Interviewer: The surface the binder covers belongs to an AlpA family phage regulatory protein from Alteromonadales, perhaps one domain of it. Here are the two chains, each numbered along its own sequence.
Target: MRQQFTPPTPEQRKKILEAAEESERLVRNPEREKITALSRSQSWRLERAGVHPKATRLGYRFTAWLLSDLLWFVSQFQTLPTPSSHRGEHD
Starting binder: SEILRLIDELEREVEELAREEPDPIADRMLEVLELLRRIRERQVEEFRERGGSPRFREKFEPRKENVRELLRDIREEIRAFRREVERRRRQ

Computed backbone of the complex, before any changes:
């Protein structure tokens, strides 16, 4: 069951960024895929469903996400190893 | 700083275009530019506070370059908006 995405508060953003040793920034799709382990089509579907953070968009070509949104998203959905996983998660 | 001056320039350009031809895209552009300004201002502040750390300095230039790349893409979107404003005026 997937939770709806609620943007973190400023305090939560500060903490999640500090724990990751990062500063706030806008993230483009290749890095978003690395952070979330979701394909572009998966992230689009989940964004429409209100589960994935919304992108900042301008026109056709500018699409980016706040790093703190992505880190917060990942922290709210723990991923357990599954039989179909091939990414080096071990039972 | 160079990047903050570029943001100022782009904001003024968007504001001028919006005065000629109001369009929701201009509000969107200003919103994104303000977000990048806050990101950049935080980077500069962090450099002042922690610039003595070699590990931090290693990350500072790539983060600056990331903002510069995003601004280049936004400038391309602003140019597209300018062309649209000019097109509307010929009608």
């Amino acid at each position: 069951m997937r939770q709806q995405f609620t943007p973190p508060t400023p305090e939560q953003r500060k903490k999640i960024l500090e724990a990751a040793e990062e500063s706030e920034r806008l993230v483009r799709n290749p890095e978003r895929e690395k952070i979330t382990a979701l394909s572009r089509s998966q992230s689009w579907r989940l964004e429409r469903a209100g589960v994935h953070p919304k992108a900042t968009r301008l026109g056709y070509r500018f699409t980016a996400w706040l790093l703190s949104d992505l880190l917060w998203f990942v922290s709210q959905f723990q991923t357990l190893p599954t039989p179909s996983s091939h990414r080096g998660e071990h039972d | 700083s160079e990047i903050l001056r570029l943001i100022d320039e782009l904001e003024r350009e968007v504001e001028e275009l919006a005065r000629e031809e109001p369009d929701p895209i201009a509000d969107r552009m200003l919103e994104v530019l303000e977000l990048l300004r806050r990101i950049r201002e935080r980077q500069v502040e962090e450099f002042r506070e922690r610039g003595g750390s070699p590990r931090f300095r290693e990350k500072f230039e790539p983060r600056k370059e990331n903002v510069r790349e995003l601004l280049r893409d936004i400038r391309e979107e602003i140019r597209a908006f300018r062309r649209e404003v000019e097109r509307r005026r010929r009608q």
What does that surface look like, and how does the binder sit on it?

Designer: It has a greasy patch and a polar rim. L58 and F62 on the target's strands, with L26 on a loop, form the patch. Around them lie S23, E24 and R25, plus the positively charged R28. The binder is a three-helix protein that uses helices 2 and 3. From helix 2, I25, R28 and M29 cover target L58, V32 meets T56 and F62, and L35, L36 and I39 cover L26. From helix 3, L70 and I74 add greasy contact, D73 forms a salt bridge with target R28, and E77 rests on L58. E46, K59 and R63 hydrogen-bond around E21 and S23. All of this, the effects of mutations included, is computed from predicted structures and judged at the interface; none of it is measured.

Interviewer: Take the starting design as the baseline. The first variant carries E46P, L70F, D73P and I74V. What happens?

Designer: It is expected to reduce affinity greatly, and the baseline stays. E46 hydrogen-bonds to target S23, L70 covers L26, R28 and F62, D73 pairs with target R28, and I74 touches L58 and F62. None of the four replacements settles into a dependable position. Two prolines inside helices probably disrupt them, though the variant cannot separate the four effects.

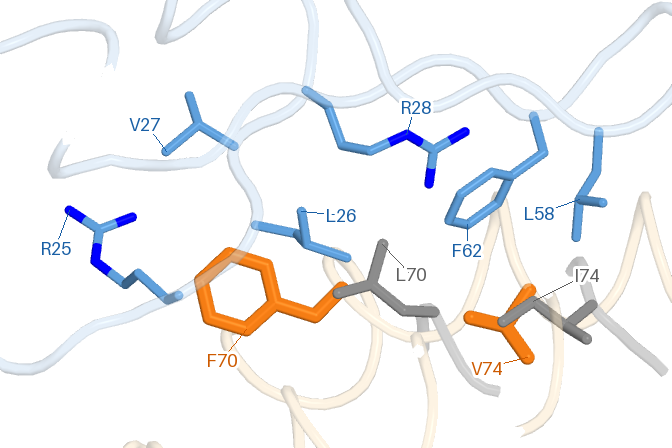
L70F and I74V, with the variant laid onto the earlier design's pose: old side chains gray, new ones orange, and target residues including L26, R28, L58 and F62 blue. Here and below, any dashes link polar atoms that lie close in one sampled model; the text counts only contacts that most of the models share.

Interviewer: M29Q, on its own?

Designer: Strongly disfavored by the calculation, so the baseline is unchanged. M29 lies against target L58 from helix 2, while Q29 has no reliable placement. A polar side chain is likely a poor partner for leucine, and here no other mutation shares the blame.

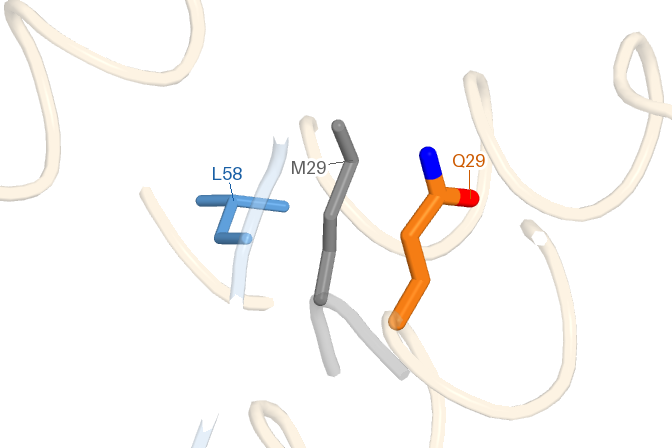
M29Q beside target L58.

Interviewer: Next come R28K, I39T and E77L together.

Designer: The variant falls far behind in the prediction and is dropped. Binder R28 hydrogen-bonds to the backbone of target R57; K28 loses that bond but touches T56 and L58. I39 covers E24, R25 and L26, whereas T39 only grazes the first two. L77 keeps E77's contact with L58 and adds F62. The smaller, more polar threonine probably leaves L26 less covered, but the three mutations can't be told apart.

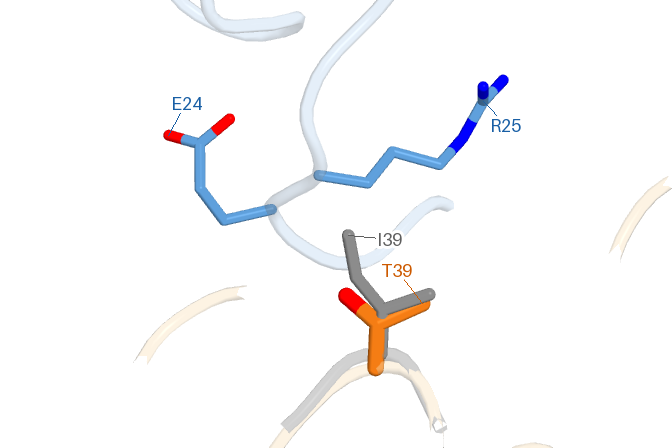
I39T near target E24 and R25, with the old binder laid onto the new pose.

Interviewer: And I25V, V32P, I39V and R63F?

Designer: Affinity is expected to drop, less drastically than in the previous variant, and the baseline holds. V25 loses its contact with target L58. P32 touches L58 and F62 but no longer T56. V39 keeps all of I39's contacts, and F63 gives up a hydrogen bond to S23 while touching S23 and R25. Binder R28 also loses its bond to the backbone of R57. Proline in the middle of helix 2 is a plausible culprit, not a proven one.

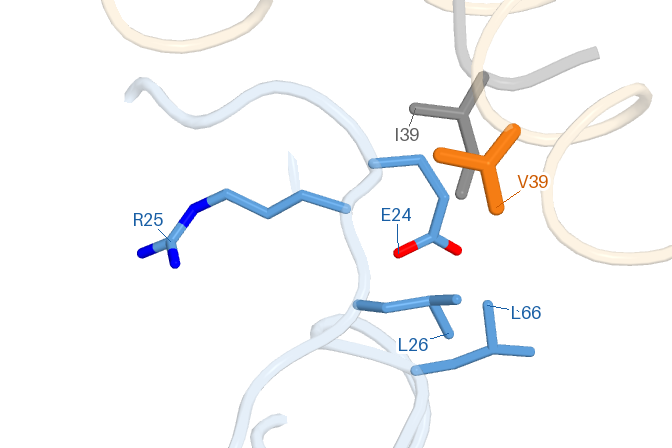
I39V near target E24, R25, L26 and L66.

Interviewer: How about R28H, M29R and L35I?

Designer: This one is heavily disfavored by the calculation, and the baseline remains. The original side chains bond to the backbone of target R57 (R28), cover L58 (R28 and M29) and cover L26 (L35). The model places none of the new ones with confidence. A charged arginine at 29 probably suits L58 badly, though the other two changes may contribute.

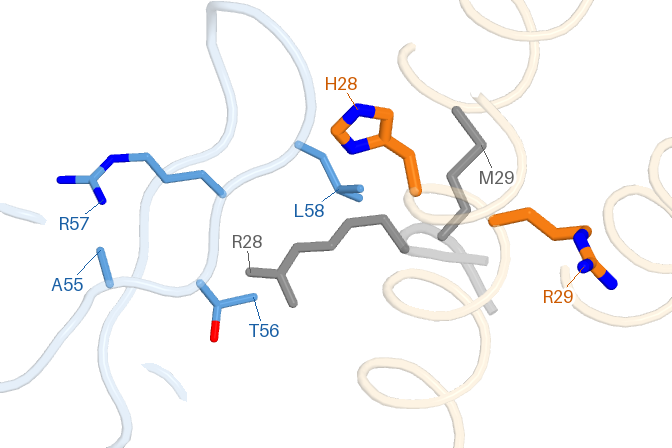
R28H and M29R near target T56, R57 and L58, with the variant laid onto the earlier design's pose.

Interviewer: M29D, N66Y, D73V and E77L?

Designer: A large loss of affinity is expected, and the variant is set aside. M29 and E77 both touch target L58, D73 forms the salt bridge with target R28, and N66 only brushes R25 and L26. All four new side chains are uncertainly placed. Valine at 73 cannot pair with a positive charge, which may be part of the cost.

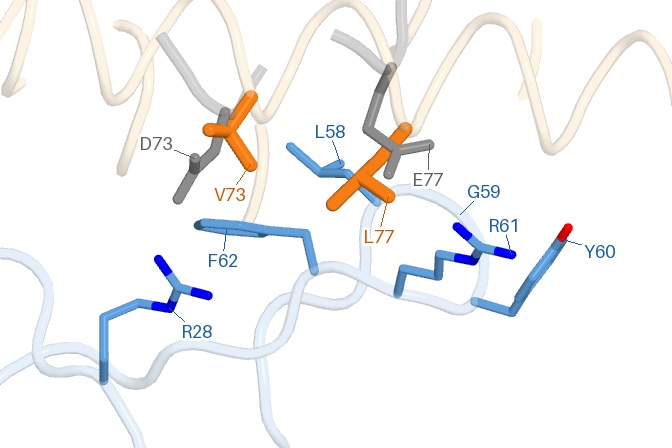
E77L and D73V near target R28, L58, R61 and F62.

Interviewer: Now a set of greasy swaps: M29I, V32M, L36I and I39V.

Designer: The set comes out behind in the prediction, by a moderate margin, and the baseline stands. I29 still covers target L58, and M32 still meets T56 and F62. I36, however, just grazes L26, and V39 keeps E24 and R25 but loses L26. R63 also lets go of S23, while Q43 and E46 gain hydrogen bonds to the backbone of E24. Thinner greasy cover over L26 fits the result, with no single mutation to blame.

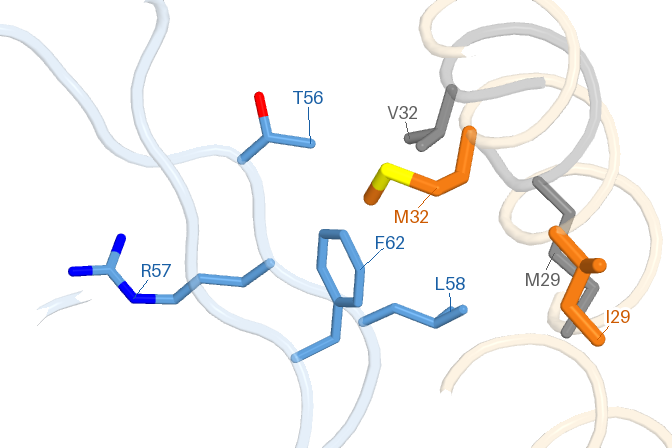
V32M and M29I near target T56, L58 and F62.

Interviewer: V67Q alone, on helix 3?

Designer: It is favored by the calculation and becomes the baseline. Neither V67 nor Q67 holds a steady contact with the target. The one gain is elsewhere, where Q43 hydrogen-bonds to the backbone of target E24. The contacts don't really explain the improvement.

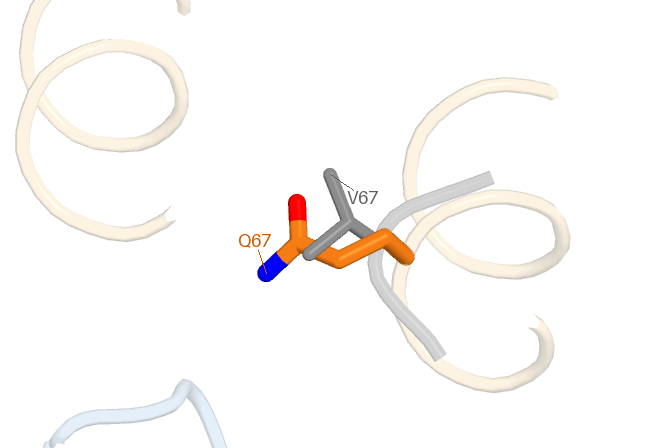
V67Q, with no target residue close enough to be drawn.

Interviewer: On that new baseline, R28A, R50K and E77W?

Designer: Far behind in the prediction, so the V67Q design stays. A28 barely reaches target R57 and L58 and has no hydrogen bond to offer. K50, like R50, only brushes E18. In this baseline E77 touches L58, G59 and R61 and forms a salt bridge with R61; W77 keeps only a contact with R61. Losing the negative charge beside that arginine likely hurts, but A28 may matter as much.

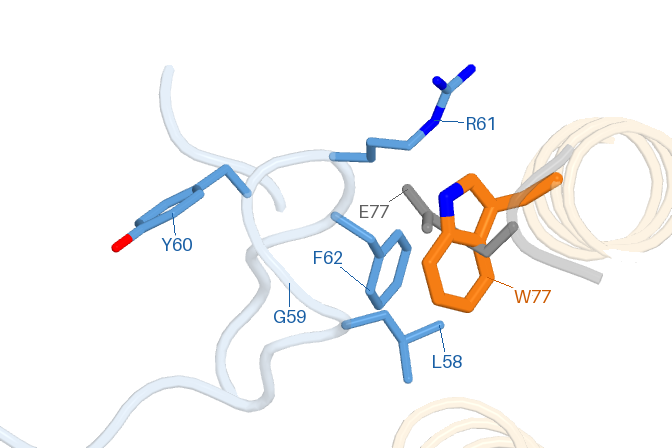
E77W near target L58, G59, R61 and F62.

Interviewer: M29A, R55Y, K59H and L70D?

Designer: The calculation disfavors this variant strongly, and nothing is carried forward. M29 covers target L58, R55 touches E21, K59 forms a salt bridge with E22, and L70 meets R28 and F62. No replacement has a trustworthy position. Aspartate at 70 probably sits poorly against greasy F62, although four changes are tangled together here.

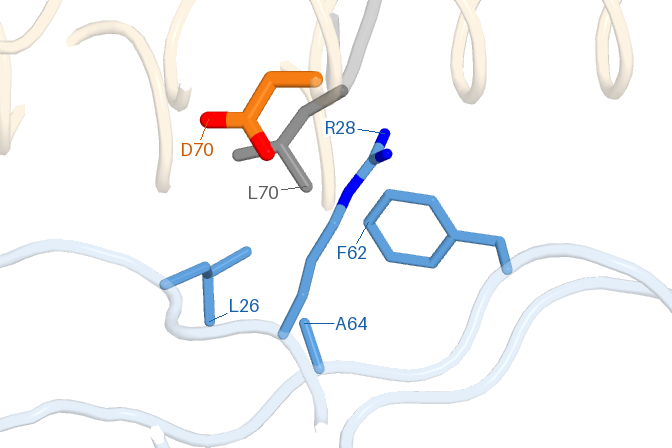
L70D near target L26, R28 and F62, with the variant laid onto the earlier design's pose.

Interviewer: Then L35M, I39L, E46D and R63H.

Designer: This combination is expected to enhance affinity, and it is the new baseline. M35 keeps target L26 and adds T56. L39 holds the same three residues as I39. D46 keeps the hydrogen bond to S23 and now rests against it too. H63 hydrogen-bonds to E22 and R25, where R63 only touched S23. Methionine's length may help it reach T56, but the credit belongs to the group.

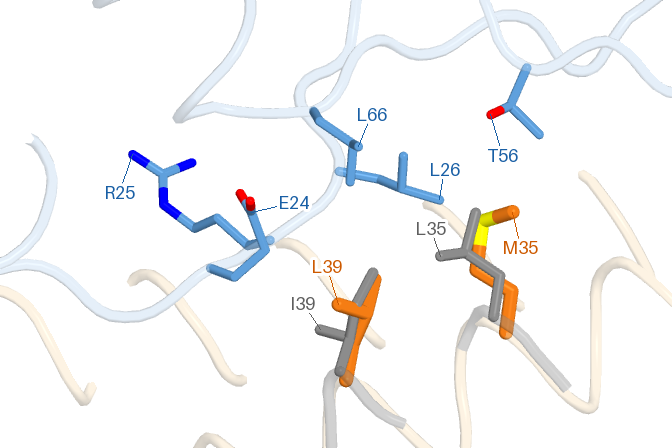
I39L and L35M near target E24, R25, L26 and T56.

Interviewer: R38T by itself?

Designer: It comes out level in the prediction, so the baseline keeps R38. Neither side chain has a steady contact with the target, which fits the absence of a clear effect.

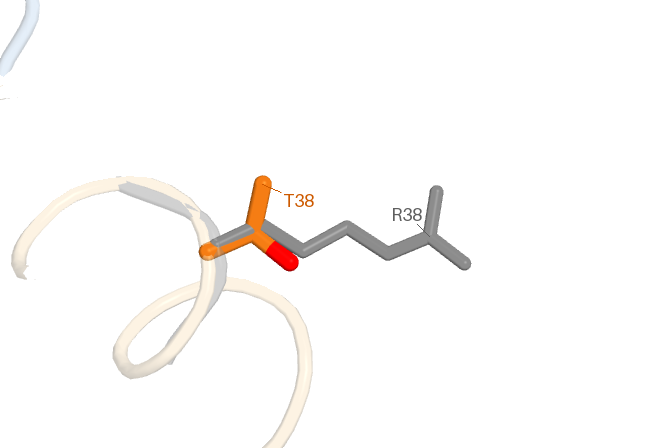
R38T, with no target residue close enough to be drawn.

Interviewer: E11I, R28Q and R42L?

Designer: Affinity is expected to fall, and the variant is not kept. Positions 11 and 42 have no steady contact before or after. Q28 merely brushes target L58 and loses the hydrogen bond to the backbone of R57. L39 also loses L26, though R50 gains a bond to the backbone of E22. Glutamine is shorter than arginine and probably falls short of R57, but the other mutations could play a part.

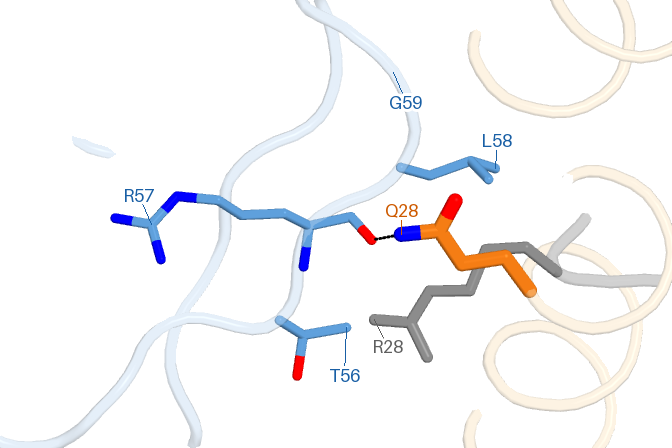
R28Q near target T56, R57 and L58.

Interviewer: R28Q again, this time with R38E, D46E and N66T?

Designer: Behind the baseline once more, by a clear but not extreme margin. Q28 again grazes target L58 without the bond to R57. E46 touches S23 but drops D46's hydrogen bond, E38 makes no steady contact, and T66 barely reaches L26 and R28. Elsewhere, E69 loses its salt bridge with target R28, while K59 gains one with E22. The missing bond from position 28 is a reasonable suspect, shared with the other changes.

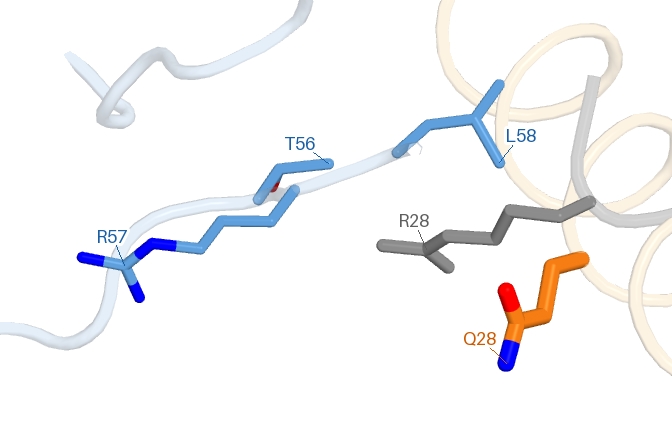
R28Q, in the variant with R38E, D46E and N66T, near target T56, R57 and L58.

Interviewer: What about R28W, V32Q and D46L?

Designer: The predicted loss is large, and the baseline is untouched. R28 bonds to the backbone of target R57, V32 covers L58 and F62, and D46 bonds to S23. The replacements have no reliable positions. Polar glutamine is likely a poor match for L58 and F62, though it is only one of three changes.

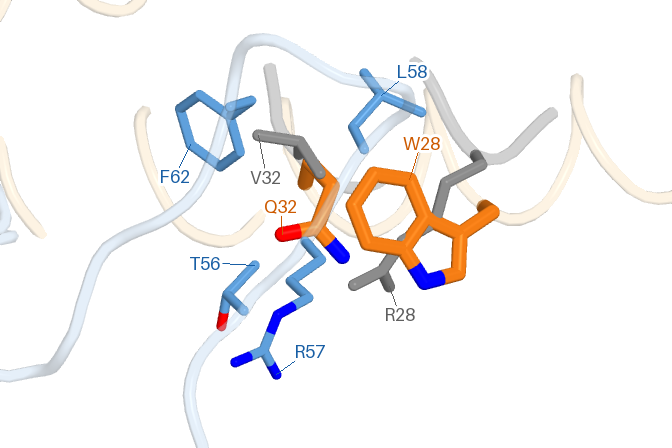
R28W and V32Q near target T56, R57, L58 and F62.

Interviewer: R38T returns, joined by Q43L and L70I.

Designer: Together they come out ahead in the prediction and form the new baseline. T38 now touches target R13 and L66. L43 only grazes S23 and E24, giving up Q43's hydrogen bond to the backbone of E24, and I70 keeps L26, R28 and F62. Around them, E31 forms a salt bridge with K54, M35 reaches L66 and R42 meets K14, while I25, R28 and M29 lose their contacts with L58. The new pairing of opposite charges may help. R38T alone made no clear difference, so the gain seems to need Q43L, L70I or the combination.

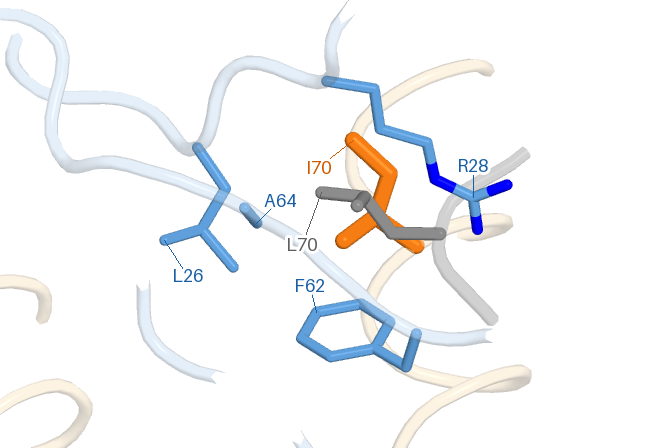
L70I near target L26, R28 and F62.

Interviewer: L39D, L43Y, E49Y and I78V?

Designer: Strongly disfavored by the calculation, so the baseline stays. L39 covers target E24, R25 and L26, and E49 forms a salt bridge with K14 despite the like charge of E18 nearby. L43 and I78 make only marginal contacts. None of the new side chains is placed confidently. Aspartate at 39 would bring negative charge near E24, a likely penalty, though E49Y also removes a charged partner.

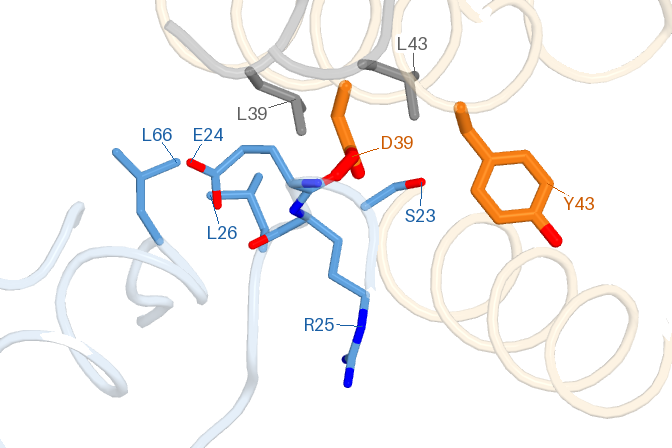
L39D and L43Y near target S23, E24, R25 and L26.

Interviewer: E69D, L71I and E77R?

Designer: The variant is expected to reduce affinity greatly and is discarded. E69 barely touches target R28, L71 barely touches L26, and E77 rests on L58. The new positions are all unreliable. Arginine at 77 probably meets repulsion from target R57 and R61 close by, but the variant doesn't isolate it.

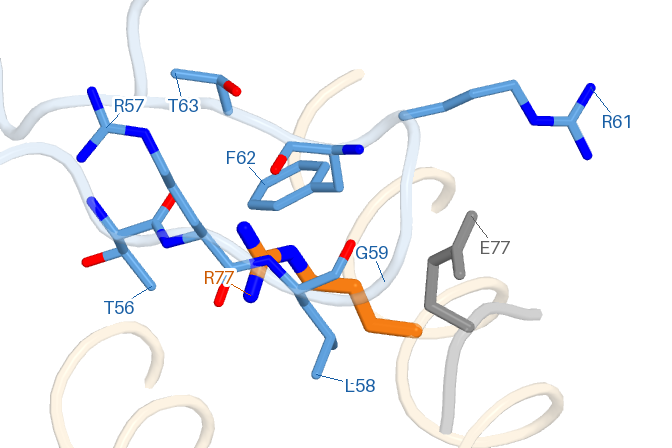
E77R near target R57, L58 and R61, with the variant laid onto the earlier design's pose.

Interviewer: And E69N alone?

Designer: No clear change in the prediction, so the baseline keeps E69. N69 loses a contact with target R28 that was marginal anyway, and K59 now touches E22. So little changes at the interface that a level result is unsurprising.

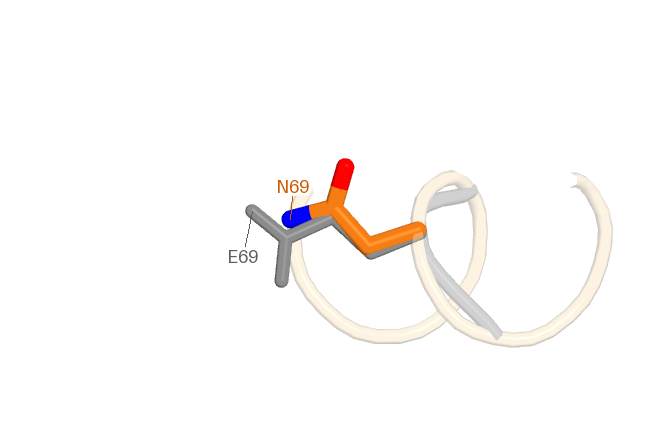
E69N, with no target residue close enough to be drawn.

Interviewer: Which design stands as the best overall?

Designer: The one with R38T, Q43L and L70I, built on V67Q and then L35M, I39L, E46D and R63H. It is predicted to be far better than the start.
Best design: SEILRLIDELEREVEELAREEPDPIADRMLEVLEMLRTLRERLVEDFRERGGSPRFREKFEPHKENQREILRDIREEIRAFRREVERRRRQ

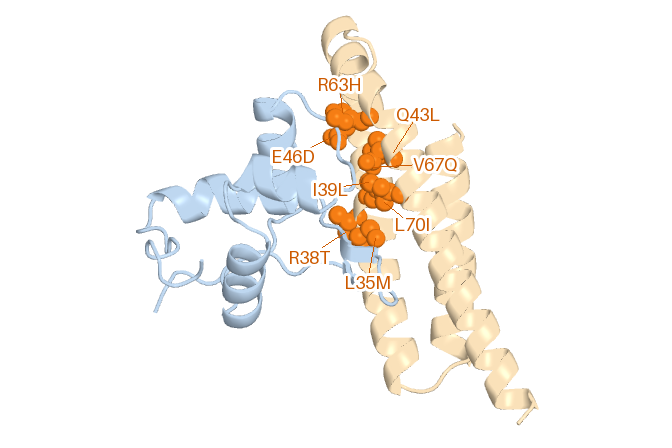
The whole complex, target pale blue and binder pale orange, with the side chains that differ from the start as orange spheres.

Interviewer: So what does this target want from a binder?

Designer: The predictions favor a greasy center with well-placed charges around it. Over target L26 and F62, they favor methionine at 35, leucine at 39 and isoleucine at 70, with valine kept at 32. Isoleucine at 39 and leucine at 70 also serve in earlier baselines. Polar or charged replacements at 32, 39 and 70 appear only in variants that lose.

Position 29 favors methionine. Glutamine fails there alone, and every other replacement tried falls behind in company, even though M29 no longer touches L58 in the best design.

Among the polar positions, arginine at 28 bonds to the backbone of target R57, and every variant that replaces it loses, always alongside other mutations. Aspartate at 46 suits S23, and aspartate at 73 suits the positive charge of target R28. Glutamate fits at 31 and 49, facing K54 and K14, and at 77, near L58 and the arginines beside it. Lysine at 59 pairs with E21, and arginine at 42 bonds to the backbone of P10.

Positions 38 and 69 look tolerant, since R38T and E69N alone change little. Q67 is favored, and in the best design it does touch R25 and L26, but its first appearance shows no contact that explains why.

As for what to avoid, the predictions speak against polar or charged side chains at 29. With less certainty, because the mutations come in groups, they also speak against proline within helices 2 and 3, and against losing the negative charge at 73 or 77. Whether any of these designs really binds remains unknown.